Biochemist: A histidine on a loop, beside a patch of hydrophobic side chains, marks the site on our target, PTS system transporter subunit IIA.

The target sequence is: MSAISSWLNESKVQFVSSVSDWKSAIELAGRPLLNEGAISQSYIDAIIQQKEATGPYFVIAPGIAMPHARPEQGAVSLGLSVLKIGEPVNFDSEENGPVVAVFMFSAPDSNSHIEMISQLAEVLSDDDMMEKVFAVQSTDELQALLLSKK

The starting design, a 93-residue minibinder, is: SREARQRRKAFNALHKAAKKVRDSDFLDTIDQALAVGYAGGPKAKKRIEEILERNGVSIDNLKFLENFLKELGDPDLDDLLEAVKEVKKRAKQ

Predicted structure:
Amino acid sequence: MSAISSWLNESKVQFVSSVSDWKSAIELAGRPLLNEGAISQSYIDAIIQQKEATGPYFVIAPGIAMPHARPEQGAVSLGLSVLKIGEPVNFDSEENGPVVAVFMFSAPDSNSHIEMISQLAEVLSDDDMMEKVFAVQSTDELQALLLSKK
Amino acid sequence: SREARQRRKAFNALHKAAKKVRDSDFLDTIDQALAVGYAGGPKAKKRIEEILERNGVSIDNLKFLENFLKELGDPDLDDLLEAVKEVKKRAKQ
């Protein structure tokens, strides 16, 4: 299975029908990582502050946000959280439009950071996988799709 | 669809760039340059140029790093991207 499944568990794979706004989406996606200690609140704050200052830098393709901040801004350990949203959320991205899937990641150092980006990008470029992700309508479906079974 | 093609293009490019940077033999230099780039400040670009030149980063490795930074699009690393472009330009002369 892909390496990203090794970074996930049931608490880090979520589906919701809607959220009130993009900030709420970031906070909700960050909660499992906060709860396990992979990030601090400053990490979530840095993501929000950077978007407010310079725009939606982490919306780099249609439908997908890949929120992240600098490792020194509060990444304690490797972490990945996936949030699928039923109603598209406006992230103010003119180029890529609204978001339905949030892949928040953290890494404690630059080498791990680059590695996570590489592995996330491999999964996110897989049309067959992403078609299934976009079709998900429940937490159970998303977990079945993304969690490895051993 | 057009959106699926756009997504695939963006993430394939990022994946390839990130993998090339990871597979290089200049990771210690990248760690130094990233630390200066993330810290920022008015001298960040010049300090990064010095790090890259002092460590003798090859033109191929500069190209790998440039592609990764372009595809990532992180504004906190704009000084690093510009430093890489400048050192690459000087190395071609």

Structural biologist: All the structures and binding outcomes we discuss are computed predictions, not measurements.

Biochemist: The first trial is L14F. Leu14, on the binder's first helix, rests against the target's Ile117 and Ala121. What happens to binding if we go with this mutation?

Structural biologist: Predicted binding gets much weaker, and the binder has no reliable placement. The ring is probably too bulky for the space leucine fills. The starting design remains the current lead.

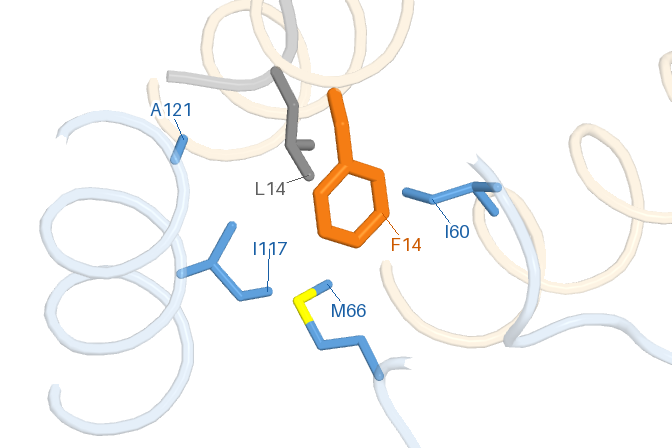
L14F near target Ile60, Met66, Ile117 and Ala121, with the old side chain gray, the new one orange and target residues blue. In every panel, a dashed line is a polar contact in that particular model; a bond that most other predictions lack is treated as absent in the text.

Biochemist: Glu3, near the start of that helix, lies against the target's Pro62. Compared with the current lead, does E3M improve binding?

Structural biologist: No, predicted binding declines sharply, and no convincing pose emerges. That one contact does not explain so large a loss.

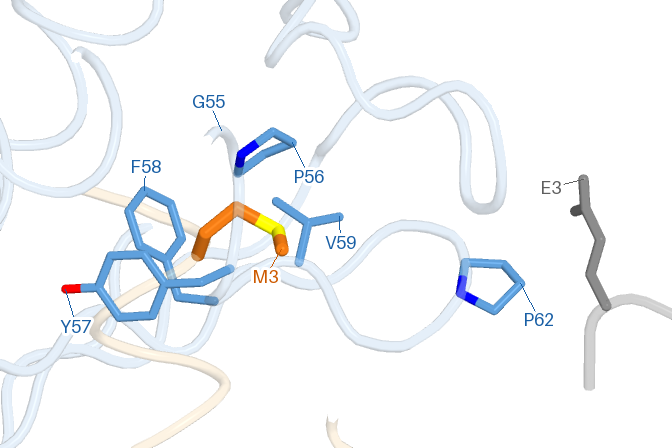
E3M laid onto the earlier design's pose, near target Tyr57, Phe58, Val59 and Pro62.

Biochemist: Arg7, a turn further along, packs against the target's Ala61, Ile64, Met130 and Phe134. Verdict on R7I?

Structural biologist: Detrimental, by prediction. The binder adopts another pose, with Ile7 against target Ile114. Arginine's long chain may reach across that nonpolar patch in a way short, branched isoleucine cannot.

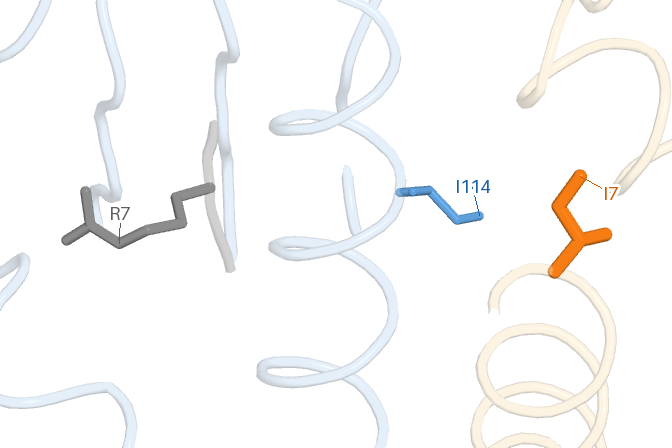
R7I near target Ile114, with the old binder laid onto the new pose.

Biochemist: The binder's Lys19, also on helix 1, only grazes target Ser118. Say what K19Q does to the interaction.

Structural biologist: It greatly loosens the modelled interaction, leaving the binder's position uncertain. The lost positive charge might matter, but the contacts offer no clear explanation.

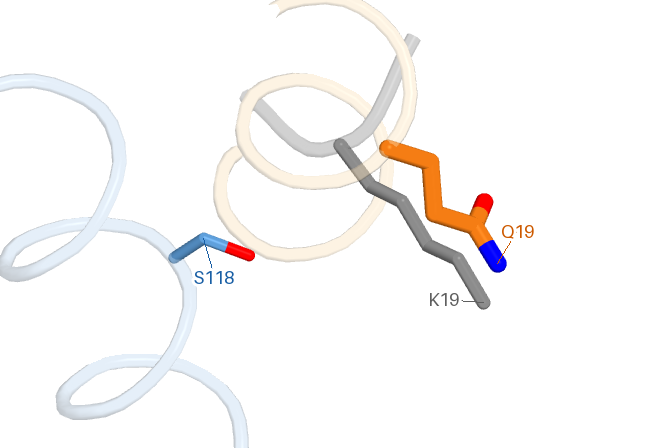
K19Q laid onto the earlier design's pose, near target Ser118.

Biochemist: Back to the binder's Arg7 and its contacts with target Ala61, Ile64, Met130 and Phe134. Is R7Y a poorer binder than the current lead?

Structural biologist: Yes, it is predicted to be far poorer, with no dependable pose. Neither a ring nor a branched chain replaces arginine, which suggests that its flexible reach, its charge or both matter.

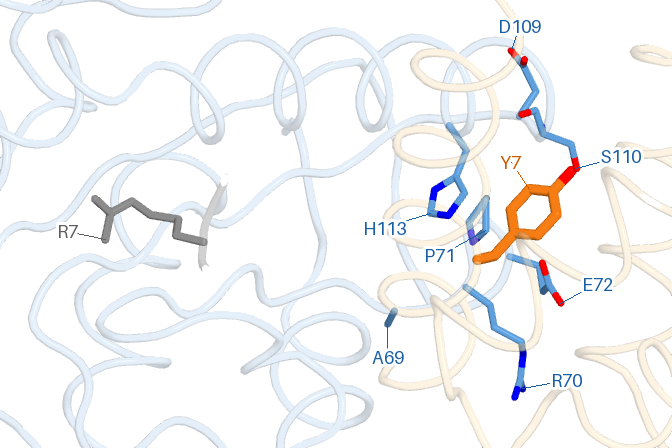
R7Y laid onto the earlier design's pose, with target Arg70, Pro71, Ser110 and His113.

Biochemist: Phe11, on binder helix 1, nestles among the target's Ile60, Ala61, Ile64, Met66, Ala121, Leu124 and Ser125. Does F11Y show enhanced affinity?

Structural biologist: No, predicted affinity is greatly diminished. The pose changes, and Tyr11 keeps only Ile60, Met66 and Ala121 as partners. Burying a hydroxyl in this mostly hydrophobic pocket is probably costly.

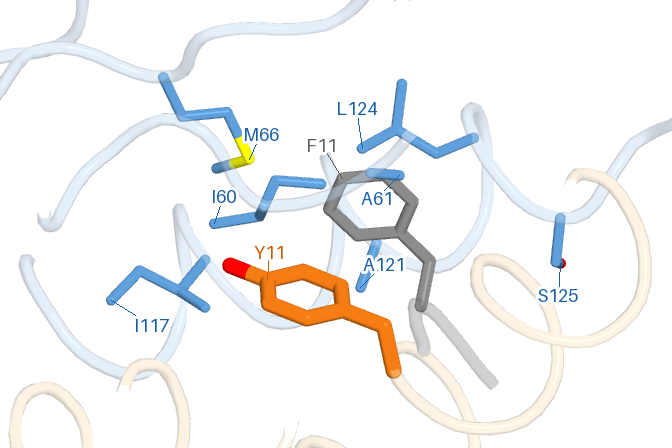
F11Y among target Ile60, Ala61, Met66, Ile117, Ala121, Leu124 and Ser125.

Biochemist: Its neighbor in the binder, Asn12, hydrogen-bonds to target Ser125. What happens to binding with N12K?

Structural biologist: It improves greatly in the prediction, making this the current lead. Lys12 only brushes Ser125, but the pose shifts. Binder Gln6 gains a hydrogen bond to target Asn96, and binder Ser24 bonds to target Ser110 through both backbone and side chain. Meanwhile, binder Arg22 loses its packing and salt bridge with target Glu115, and binder Tyr38 leaves target Arg70. Giving up the original hydrogen bond may let the binder settle into a better position.

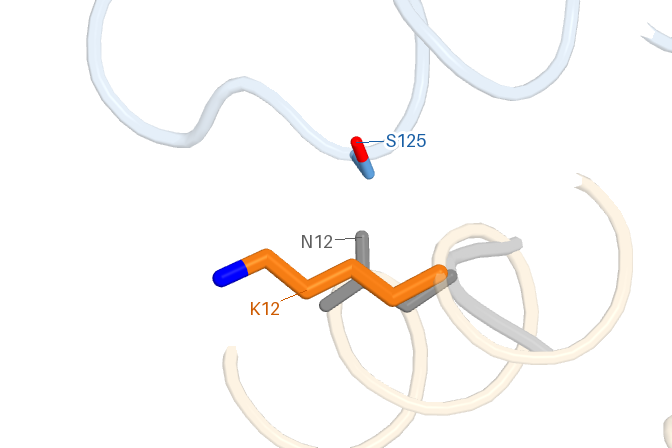
N12K beside target Ser125.

Biochemist: With Lys12 carried forward, the next trial is A10F. Ala10, on binder helix 1, scarcely meets target Ile60. Does binding improve?

Structural biologist: No, predicted binding is on a par, so Ala10 stays. Phe10 packs against Ile60, but binder Phe11 loses target Ala61 and binder Val36 loses target Glu95. The gain and losses may cancel.

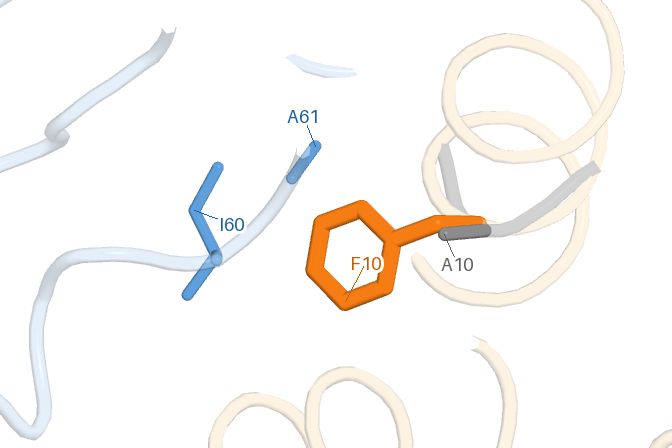
A10F beside target Ile60 and Ala61.

Biochemist: Asp31, on the binder's second helix, sits against target Ile60. Verdict on D31M?

Structural biologist: Beneficial, by prediction, so it joins N12K in the current lead. Met31 contacts both Ile60 and Met66 of the target. Binder Phe11 regains Met66, and the backbone of binder Ala35 hydrogen-bonds to target Asn96, though binder Asp28 loses its hydrogen bond to target His68. A flexible nonpolar chain probably suits this greasy surface better than a carboxylate.

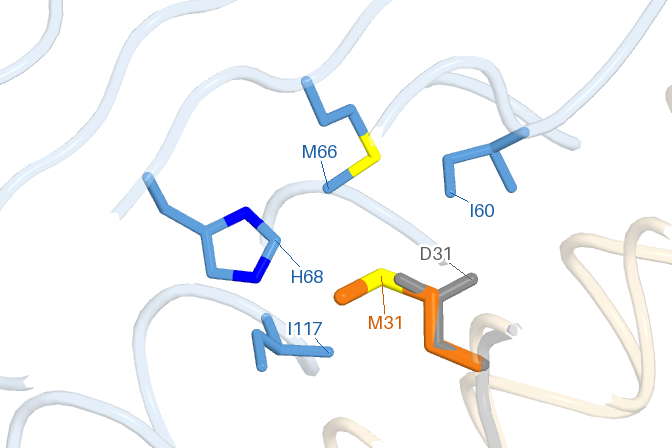
D31M near target Ile60, Met66, His68 and Ile117.

Biochemist: Arg47, on binder helix 3, forms salt bridges with target Glu94 and Glu95 and leans on the latter. Say what R47Y does to the interaction.

Structural biologist: Nothing notable; the modelled interaction holds, and the current lead stands. Tyr47 still lies against Glu95, without the salt bridges. Those may be worth little because water competes for the charges.

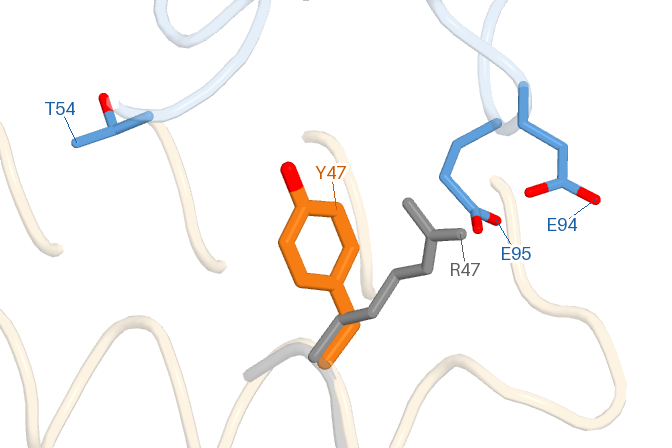
R47Y near target Thr54, Glu94 and Glu95.

Biochemist: Arg8, on binder helix 1, packs against target Asp127 and forms a salt bridge with it. Is R8G a poorer binder?

Structural biologist: No, it is predicted to be equivalent, and is not carried forward. Gly8 hardly reaches target Ser125 and Asp127, so this salt bridge also seems dispensable.

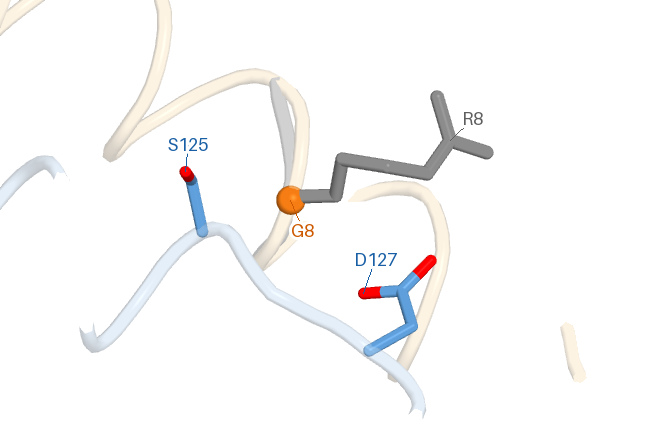
R8G beside target Ser125 and Asp127.

Biochemist: Ala4, on the same helix, makes only glancing contact with target Asp127. Does A4L show enhanced affinity over the current lead?

Structural biologist: No, computed affinity is comparable, and alanine stays. Leu4 reaches target Asp127 and Glu131, but acidic partners probably offer a hydrophobic side chain little reward.

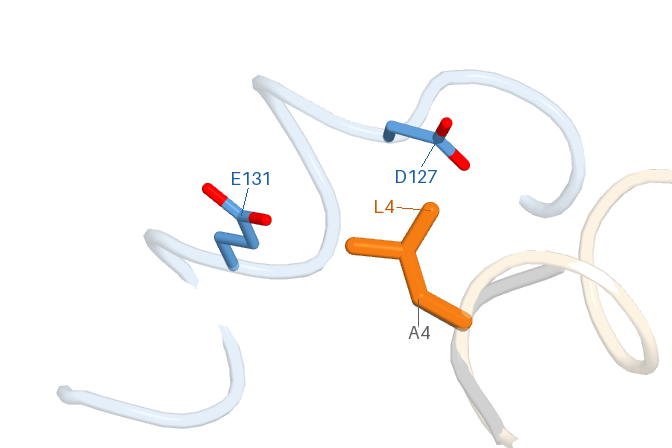
A4L beside target Asp127 and Glu131.

Biochemist: Return to binder Arg47, paired with target Glu94 and Glu95. What happens to binding if we go with R47N?

Structural biologist: Nothing really; predicted binding is roughly unchanged, and Arg47 remains. Asn47 merely skims Glu95. With both tyrosine and asparagine tolerated, neither charge nor size appears critical here.

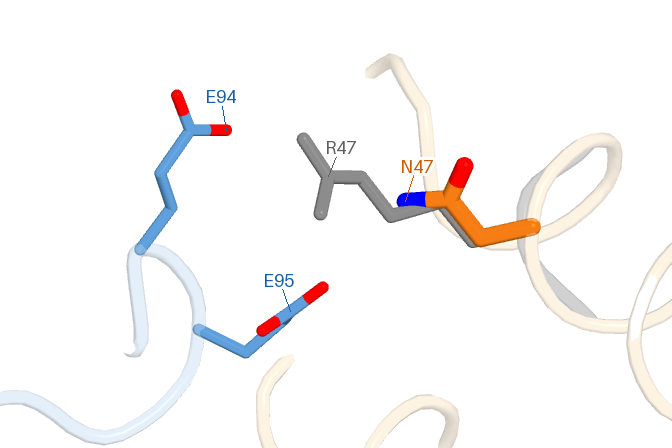
R47N beside target Glu94 and Glu95.

Biochemist: The mutation E3K reverses the charge of binder Glu3, which rests on target Pro62. Does this version bind better than the current lead?

Structural biologist: No, modelled binding is on a par, so it is not kept. Lys3 maintains the Pro62 contact, suggesting that the negative charge is unnecessary. Methionine fared badly here, but in the starting design, so the difference could reflect either the side chain or the background.

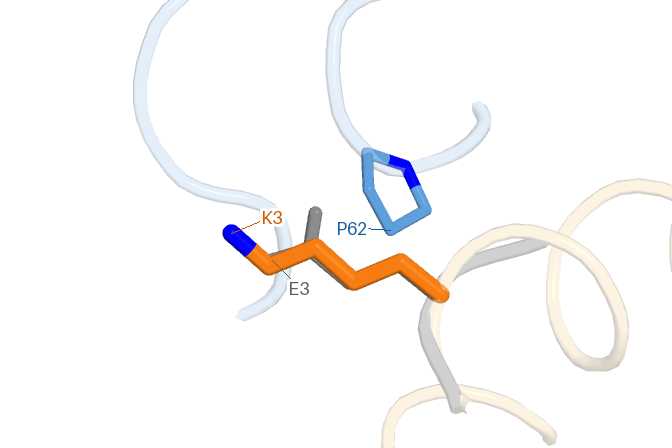
E3K beside target Pro62.

Biochemist: Gly56, in a binder loop, has no consistent contact with the target. Verdict on G56K?

Structural biologist: Neutral in the prediction, and the current lead is unchanged. Lys56 finds no lasting partner either, presumably because it is too far from the target.

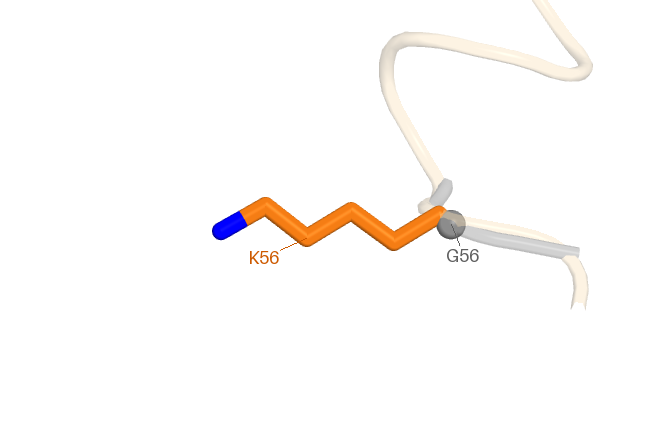
G56K, with no target residue close enough to be drawn.

Biochemist: Gly37, within binder helix 2, also lacks a regular target partner. Say what G37A does to the interaction.

Structural biologist: The computed interaction simply holds, and glycine stays. Ala37 makes no persistent contact. Alanine generally favors helices, but any such benefit does not show here.

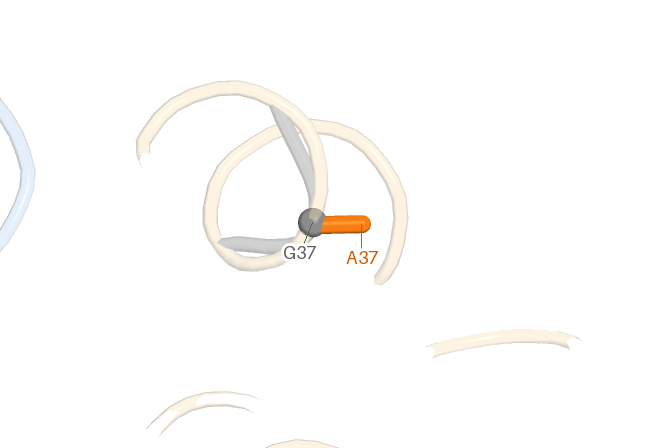
G37A, with no target residue near enough to be shown.

Biochemist: Take binder Ala4 again, just brushing target Asp127. Is A4Y a poorer binder than the current lead?

Structural biologist: No, an equivalent one by prediction, and it is not adopted. Tyr4 lies against target Asp127 and Glu131, and binder Arg7 gains a hydrogen bond to the backbone of target Pro62. As with leucine, covering this acidic spot seems to add little.

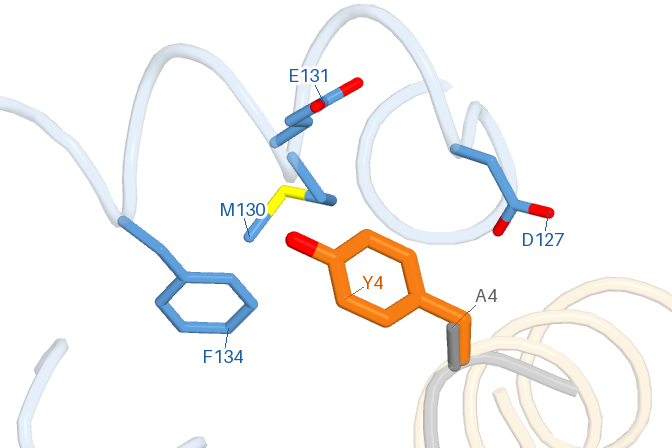
A4Y near target Asp127, Met130, Glu131 and Phe134.

Biochemist: Which design is best overall?

Structural biologist: The one carrying N12K and D31M. It is predicted to bind far better than the starting design, and its interface is modelled with confidence.

Its sequence is: SREARQRRKAFKALHKAAKKVRDSDFLDTIMQALAVGYAGGPKAKKRIEEILERNGVSIDNLKFLENFLKELGDPDLDDLLEAVKEVKKRAKQ

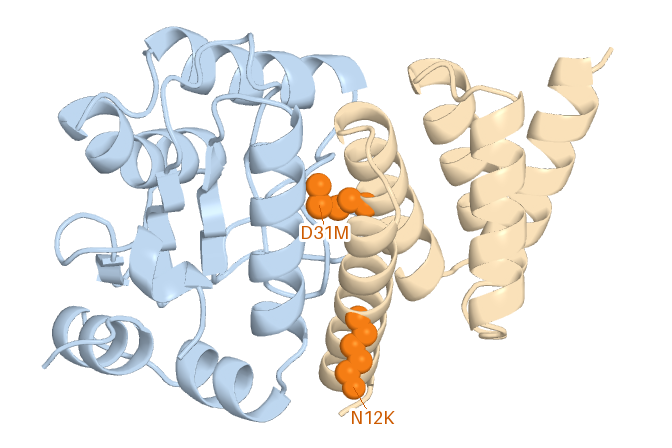
The whole final complex, with the target pale blue, the binder pale orange and the side chains changed by N12K and D31M as orange spheres.

Biochemist: So what does this target want from a binder?

Structural biologist: The predictions favor a closely fitted nonpolar center over the target's Ile60, Ile64, Met66, Ile117 and Ala121. On the binder, that means an aromatic ring without a hydroxyl at Phe11, a medium aliphatic chain at Leu14 and a flexible hydrophobic one at Met31, with the long Arg7 reaching toward target Phe134. They also favor lysine over asparagine at binder position 12, apparently for the pose it permits. In that pose, binder Gln6 and Ala35 hydrogen-bond to target Asn96, and binder Ser24 to target Ser110, though no trial tests those positions directly.

The predictions argue against adding bulk at binder Leu14, adding a hydroxyl at Phe11, or swapping Arg7 for isoleucine or tyrosine. E3M and K19Q are also disfavored in the starting design, for unclear reasons. The salt bridges from binder Arg8 or Arg47 appear expendable, and larger side chains at positions 4 and 10 add contacts without improving predicted binding. What the predictions favor is a good fit to the hydrophobic patch, with hydrogen bonds around its edge.